# Mutational analysis of an antibody Fv modelled against a bacterial recombinase

Target, a bacterial recombinase or one domain of it: MCSNRYKVKGEKGFQNKHIDDRVLYQTFINTFNVIIENKDYFMEKWKDGLKNEDVLVRYKSNQFIKIIEKAEAIKKFDVNLFLKLIEKLTVFEGEKIIVSLLDGTEIEVVIE

Starting antibody Fv: VH: QVQLQQSDAELVKPGASVKISCKASGYTFTNYIIHWVKQKPEQGLEWIGYIFIPEGYTKYNEKFKGKATLTADKSSSTAYMQLNSLTSEDSAVYFCKMGRFAYWGQGTTLTVSS VL: DIVMTQSQKFMSTSLGNRVSVTCKASQNVNNYLAWFQQKPGQSPKTLIYSASNRQSGVPDRFTGSGSGTDFTLTINNVQSEDLAEYFCQQQKYMPKTFGGGTKLEIK

The site comprised a helical surface carrying Glu37, Asn38, Asp40 and Tyr41, a strand running from Glu108 to Val110, and a flank bearing Glu69 and Glu72. Antibody residues are marked HC (heavy chain) or LC (light chain) and numbered sequentially along each chain; unmarked residues belong to the target. All structures and binding effects were computed, and only experiments could confirm them. Each step was compared with the baseline, the best design up to that point.

## The strand and the charged residues beside the helix

Step 1 changed HC asparagine 31 to tyrosine and LC methionine 94 to serine. HC Asn31 had hydrogen-bonded to the Glu108 backbone and, through its own backbone, to Asn38, while LC Met94 had rested against Asp40. The pair was predicted to improve binding and became the baseline. HC Tyr31 kept the Asn38 bond, packed against Val34 and Val109, and bonded to the Val110 backbone. LC Ser94 made no lasting contact, and HC Ile33 and HC Glu55 stopped packing against Tyr41. Covering the valines with a ring plausibly helped, although the mutations were not separated.

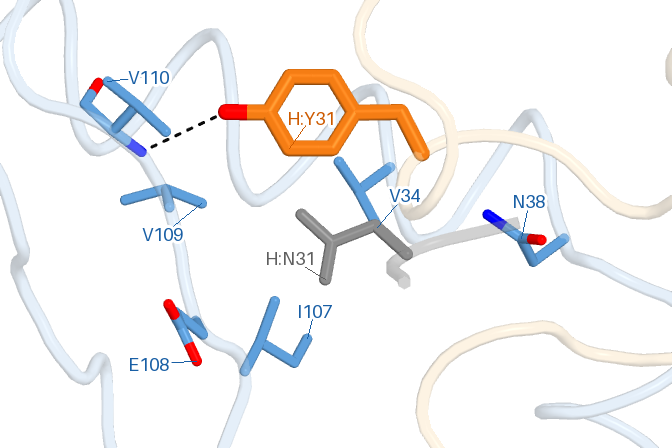
HC asparagine 31 to tyrosine near Val34, Asn38 and Val109, with the old side chain gray, the new one orange and target residues blue. Dashes in these pictures mark polar contacts in a single prediction; the description keeps to bonds found in a majority of the models.

Step 2 combined HC phenylalanine 101 to tyrosine with LC tyrosine 32 to glutamate. The former residue had packed against Glu37, and the latter had bonded to the Glu69 backbone. Predicted affinity rose, and both mutations were carried forward. LC Glu32 formed a salt bridge with Lys39, HC Tyr101 had no stable partner, and HC Arg100 lost its bridge to Glu72. Pairing an acid with the lysine may have contributed.

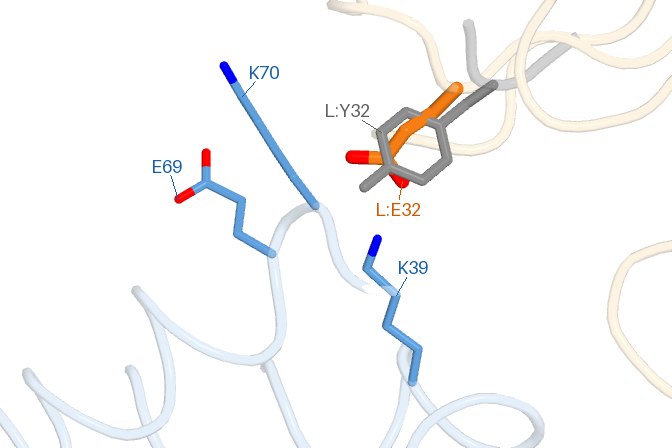
LC tyrosine 32 to glutamate, with Lys39, Glu69 and Lys70.

Step 3 returned HC tyrosine 31 to asparagine and changed LC lysine 96 to serine, replacing the ring on the valines and the salt-bridge partner of Asp40. The variant ranked worse and was dropped. HC Asn31 resumed its Glu108 bond without covering the valines, and LC Ser96 found no partner. Either loss could account for the result.

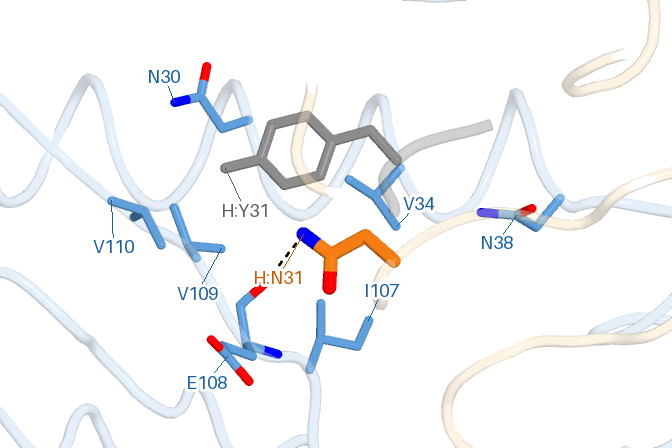
HC tyrosine 31 to asparagine, with Val34, Asn38 and the Ile107 to Val110 segment.

Step 4 introduced HC tyrosine 31 to phenylalanine and HC arginine 100 to methionine. The tyrosine had bridged Val34 and the strand, while the arginine lay against the like-charged Lys39. Predicted affinity fell sharply, and the baseline stood. The variant could not be placed reliably on the target. Phenylalanine lacks the hydroxyl suited to bonding with the strand backbone, but the methionine may also have mattered.

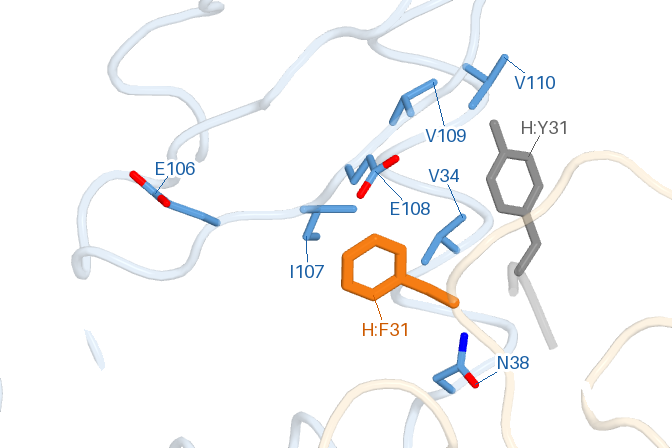
HC tyrosine 31 to phenylalanine, with Val34, Asn38, Val109 and Val110.

## The helical face and the Glu72 flank

Step 5 changed only HC tyrosine 50 to arginine. The tyrosine had packed against Asp40 and bonded to the Tyr41 backbone. This mutation was predicted to impair binding severely and was discarded. No dependable model of the complex emerged. Despite the nearby acids, a flexible cation apparently could not replace a rigid ring with a well-placed hydroxyl.

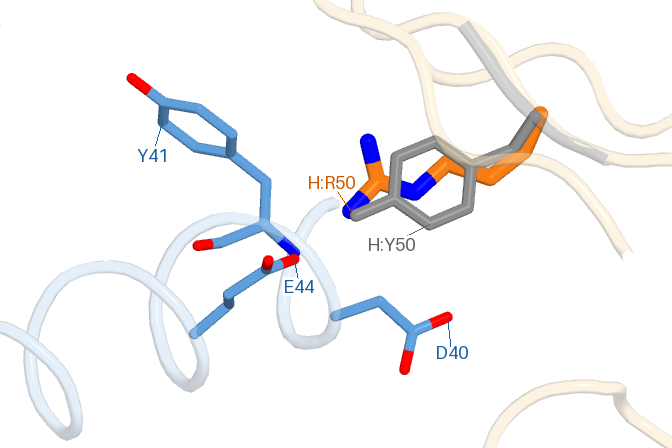
HC tyrosine 50 to arginine near Asp40, Tyr41 and Glu44, with the variant superimposed on the earlier design's pose.

In step 6, LC serine 50 to tryptophan replaced a residue that only grazed Glu72. The design ranked far worse and was not kept. The indole did pack against Glu72, but shielding a carboxylate from water with a bulky, largely nonpolar group may have cost more than the contact returned.

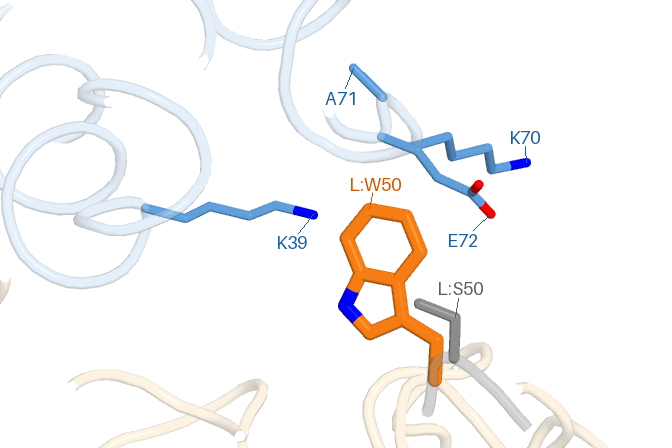
LC serine 50 to tryptophan, with Lys39 and Lys70 to Glu72.

Step 7 reverted HC tyrosine 101 to phenylalanine, at a position then lacking any persistent contact. Predicted affinity fell, so the tyrosine stayed, even though HC Phe101 regained packing against Glu37. This single mutation showed that the model preferred the hydroxyl. The contacts did not explain why, though a more polar ring may suit an acidic neighbor.

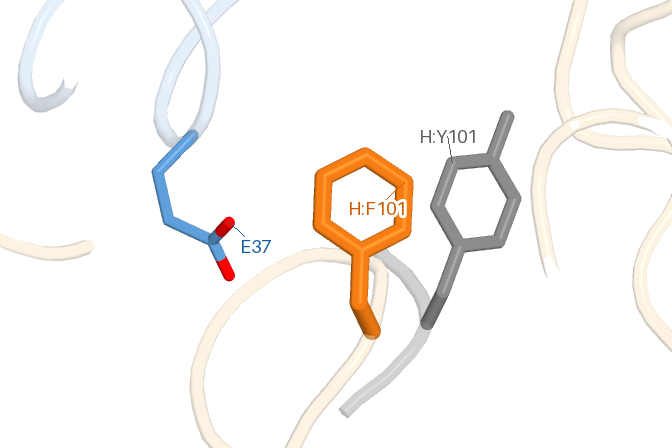
HC tyrosine 101 to phenylalanine beside Glu37.

Step 8 paired HC tyrosine 50 to histidine with LC serine 50 to alanine. The tyrosine had engaged Asp40 and Tyr41, and the serine had brushed Glu72. The combination ranked much worse and was set aside. HC His50 still touched Asp40 but lacked the bond to the Tyr41 backbone, while LC Ala50 remained marginal. Together with step 5, this suggested a need for tyrosine's shape and reach, although the alanine could not be excluded as a cause.

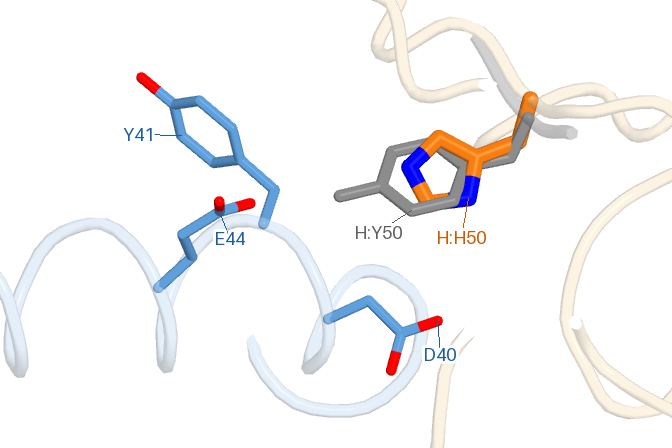
HC tyrosine 50 to histidine, with Asp40, Tyr41 and Glu44.

## The valine patch and the Tyr41 surface

Step 9 changed HC threonine 28 to isoleucine, where the threonine had made no consistent contact. The mutation was predicted to improve binding and entered the baseline. HC Ile28 packed against Val110, probably extending the hydrophobic contact beside HC Tyr31. Because it was made alone, the gain could be assigned to it.

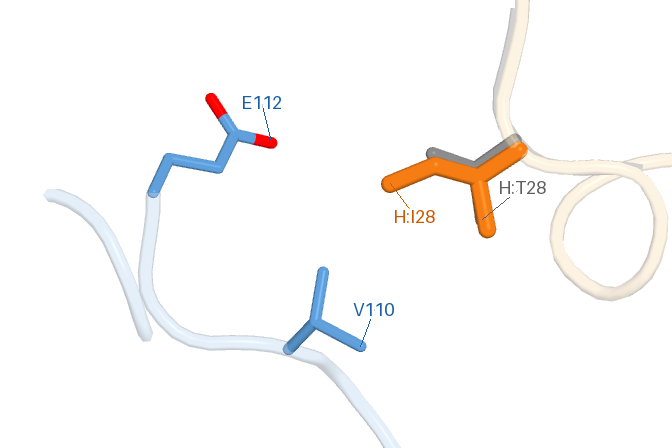
HC threonine 28 to isoleucine, with Val110 and Glu112.

Step 10 combined HC tyrosine 31 to arginine with HC arginine 100 to histidine. The tyrosine had covered the valines, and the arginine, still against Lys39, now bonded to Glu37 through its backbone. Predicted affinity fell steeply, leaving the baseline in place. HC Arg31 retained Val34 and Asn38 but lost Val109 and Val110. HC His100 kept the Glu37 bond and packed there, while a bond that LC Ser50 made to Glu72 in this baseline disappeared. Losing the strand contacts was a plausible cause.

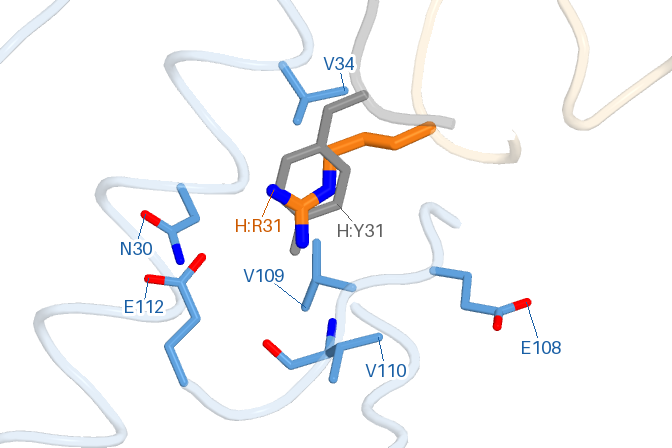
HC tyrosine 31 to arginine, with Asn30, Val34 and Glu108 to Val110.

Step 11 made HC tyrosine 31 to histidine and HC phenylalanine 52 to methionine, altering both the ring on the valines and the ring set against Asn38, Tyr41 and Phe42. The variant ranked far worse and was rejected. Its position on the target was uncertain, so the cause could not be traced, though weakening both aromatic contacts may have left little to hold it.

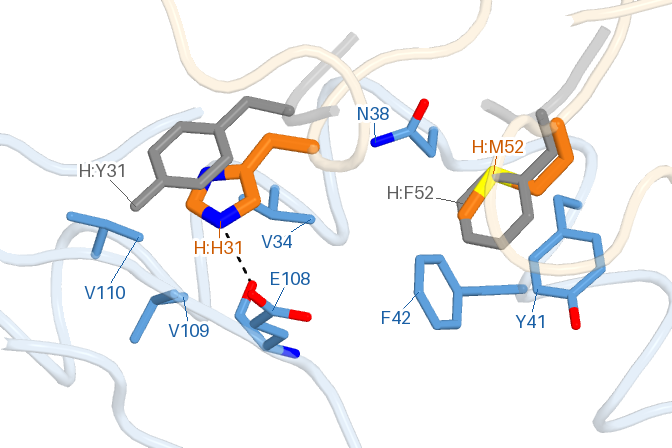
HC tyrosine 31 to histidine and HC phenylalanine 52 to methionine, with Val34, Asn38, Tyr41, Phe42 and Val109.

Step 12 tested HC tyrosine 31 to tryptophan with LC lysine 92 to methionine. The tyrosine had bonded to the Val110 backbone, and the lysine had formed a salt bridge with Glu69. The pair was predicted to impair binding greatly and was not retained. HC Trp31 covered Val34 and Val109 and reached Asn30, but its strand bond moved to Glu108. LC Met92 lost hold of Glu69. The larger ring's altered fit, the missing bridge or both could have been responsible.

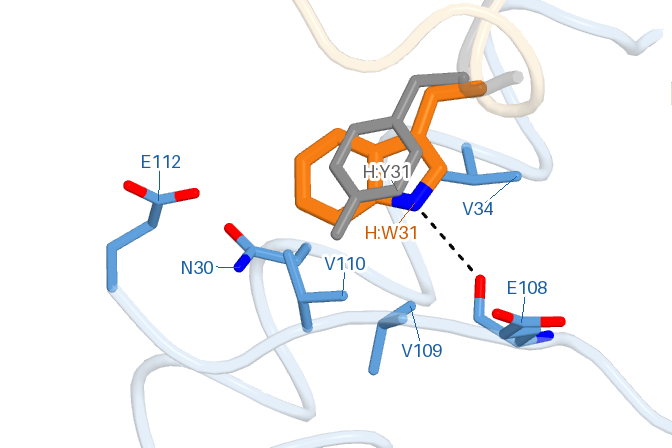
HC tyrosine 31 to tryptophan, with Asn30, Val34 and Glu108 to Val110.

Step 13 introduced HC phenylalanine 52 to leucine and HC tyrosine 57 to arginine. The phenylalanine had contacted Asn38, Tyr41 and Phe42, while the tyrosine had packed against Tyr41 and bonded to Glu44. Predicted affinity fell markedly, and neither mutation was kept. HC Leu52 touched only Tyr41, and HC Arg57 formed salt bridges with Glu44 and Asp48. The antibody shifted, gaining contacts with Glu37 but pulling HC Tyr31 off Val34, Asn38 and Val109. The new charge pairs apparently did not offset the lost packing.

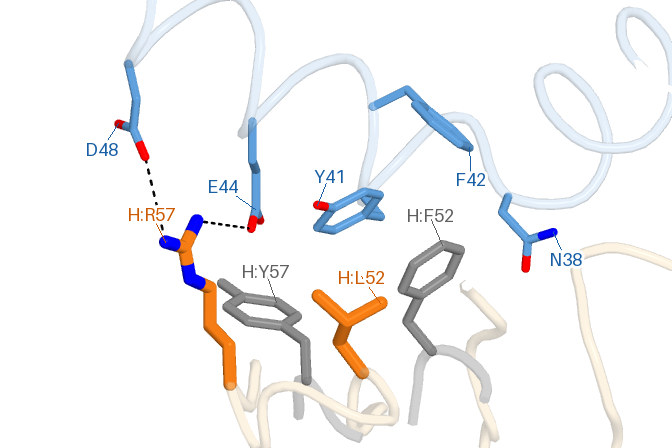
HC phenylalanine 52 to leucine and HC tyrosine 57 to arginine, with Asn38, Tyr41, Phe42, Glu44 and Asp48.

Step 14 combined HC tyrosine 31 to asparagine with HC tyrosine 57 to histidine, replacing the rings on the valines and on Tyr41 and Glu44. The design ranked far below the baseline and was dropped. HC His57 preserved its predecessor's contacts, whereas HC Asn31 again gave up the valines, making it the likelier cause. HC Tyr50 also switched its bond from the Tyr41 backbone to Glu44.

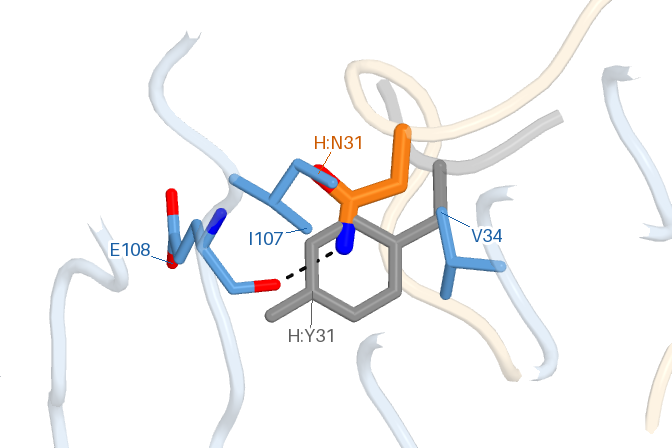
HC tyrosine 31 to asparagine near Val34, Ile107 and Glu108, with the old binder superimposed on the new pose.

## Around Glu37 and Asn38

Step 15 paired HC isoleucine 33 to histidine with HC tyrosine 57 to histidine. The isoleucine had packed against Asn38 and bonded to it through the backbone; the tyrosine had engaged Tyr41 and Glu44. Predicted affinity was essentially unchanged, and the baseline was retained. HC His33 added a side-chain bond to Asn38, while HC His57 kept Tyr41 but lost Glu44. Either both mutations were tolerated or their effects cancelled.

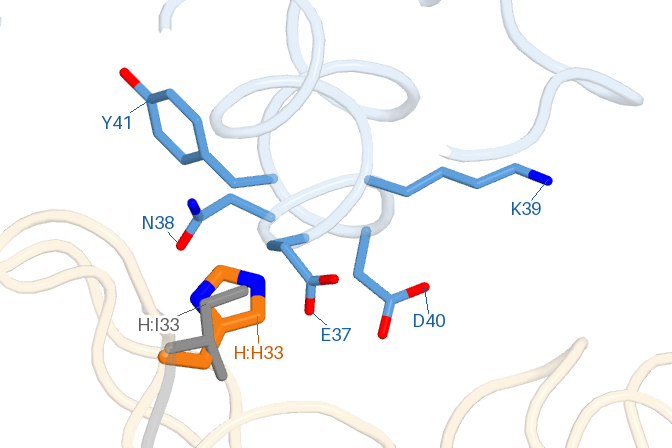
HC isoleucine 33 to histidine, with Glu37 to Tyr41.

Step 16 made HC glutamate 55 to methionine and HC glycine 99 to tyrosine. The glutamate had hydrogen-bonded to Tyr41, and the glycine had lain just within reach of Glu37. The variant ranked far worse and was discarded. No reliable arrangement of the complex was found. Methionine could not be expected to replace the bond, and a ring in place of glycine may have crowded the helix or distorted the loop.

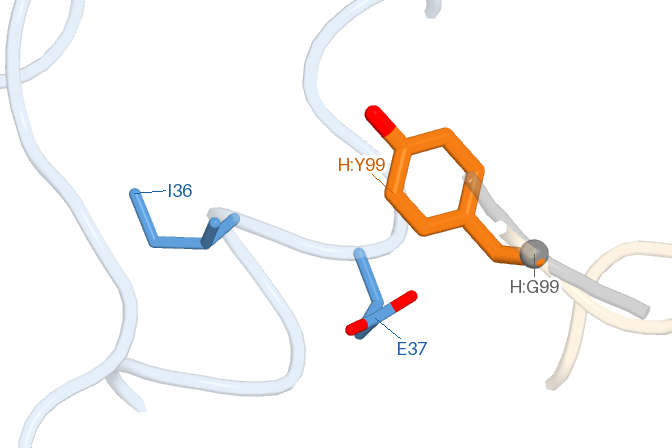
HC glycine 99 to tyrosine near Ile36 and Glu37, with the variant superimposed on the earlier design's pose.

Step 17 changed HC tyrosine 31 to serine and HC tyrosine 101 to leucine. The first had covered the valines, and the second packed against Glu37 in this baseline. These mutations were predicted to impair binding substantially and were not adopted. HC Ser31 only skimmed Asn38, HC Leu101 scarcely reached Glu37, and HC Tyr57 lost its Glu44 bond. The smaller side chains probably left too little surface in contact.

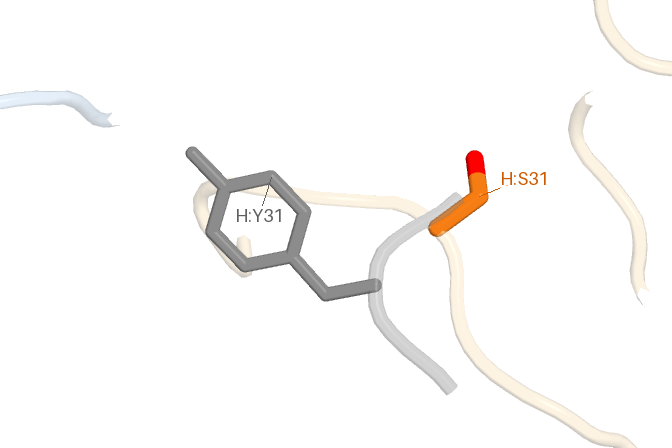
HC tyrosine 31 to serine, with the old binder superimposed on the new pose and no target residue near enough to be drawn.

Step 18 combined HC isoleucine 33 to alanine with HC arginine 100 to asparagine. The isoleucine had packed against and bonded to Asn38, while the arginine had bonded to Glu37 through its backbone and pressed against Lys39. The pair ranked better and became the baseline. HC Ala33 kept the backbone bond to Asn38, HC Asn100 lightly touched Asp40, and LC Ser50 lost its Glu72 bond. Relief of repulsion with Lys39 may have helped, as may the smaller residue beside Asn38. Methionine and histidine at HC position 100 had also removed the arginine, but only alongside loss of HC Tyr31, which could have masked any benefit.

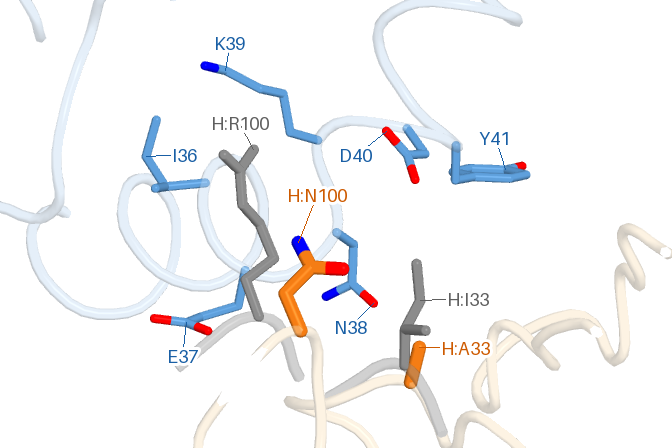
HC isoleucine 33 to alanine and HC arginine 100 to asparagine, with Ile36 to Tyr41.

## The resulting interface

The design from step 18 was the best overall: VH: QVQLQQSDAELVKPGASVKISCKASGYIFTYYAIHWVKQKPEQGLEWIGYIFIPEGYTKYNEKFKGKATLTADKSSSTAYMQLNSLTSEDSAVYFCKMGNYAYWGQGTTLTVSS VL: DIVMTQSQKFMSTSLGNRVSVTCKASQNVNNELAWFQQKPGQSPKTLIYSASNRQSGVPDRFTGSGSGTDFTLTINNVQSEDLAEYFCQQQKYSPKTFGGGTKLEIK

It ranked far better than the starting Fv, and its interface was predicted with confidence. It carried HC Ile28, HC Tyr31, HC Ala33, HC Asn100, HC Tyr101, LC Glu32 and LC Ser94. In this model HC Tyr101 hydrogen-bonded to Glu37, offering a possible reason for the preference seen in step 7. The earlier bridge from LC Glu32 to Lys39 was no longer evident.

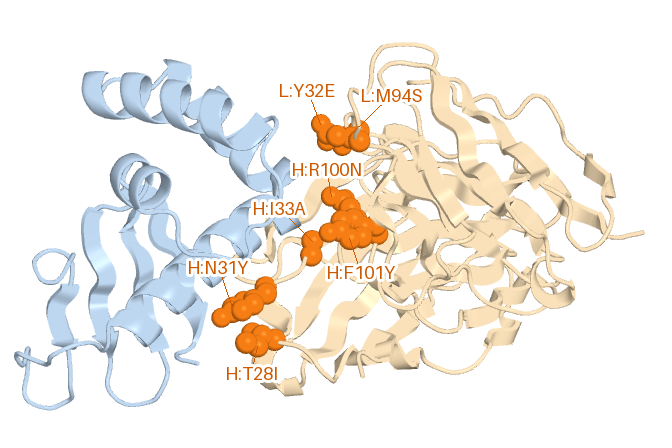
The whole final complex, with the target pale blue, the binder pale orange and side chains that differ from the start as orange spheres.

## What the predictions favored

On the valine patch, the predictions favored a hydrophobic side chain at HC position 28, against Val110, and tyrosine at HC position 31, covering Val34 and Val109 while bonding to the strand backbone. Every variant that replaced this tyrosine ranked worse, although each carried another mutation.

On the helical face, they favored aromatic rings at HC Tyr50, HC Phe52 and HC Tyr57 around Tyr41, with histidine possibly tolerated at the last. Asn38 was held through the backbone of HC positions 31 and 33, and the latter needed no large side chain. The surrounding polar groups were matched by HC Tyr101 at Glu37, HC Glu55 at Tyr41, LC Lys96 at Asp40 and HC Lys59 at Glu44.

The predictions argued against bulk at LC position 50 and arginine at HC position 50. Less directly, they disfavored a large residue at HC position 99 and a positive charge beside Lys39. Although the site was acidic, no variant that traded an interface ring for arginine improved predicted binding.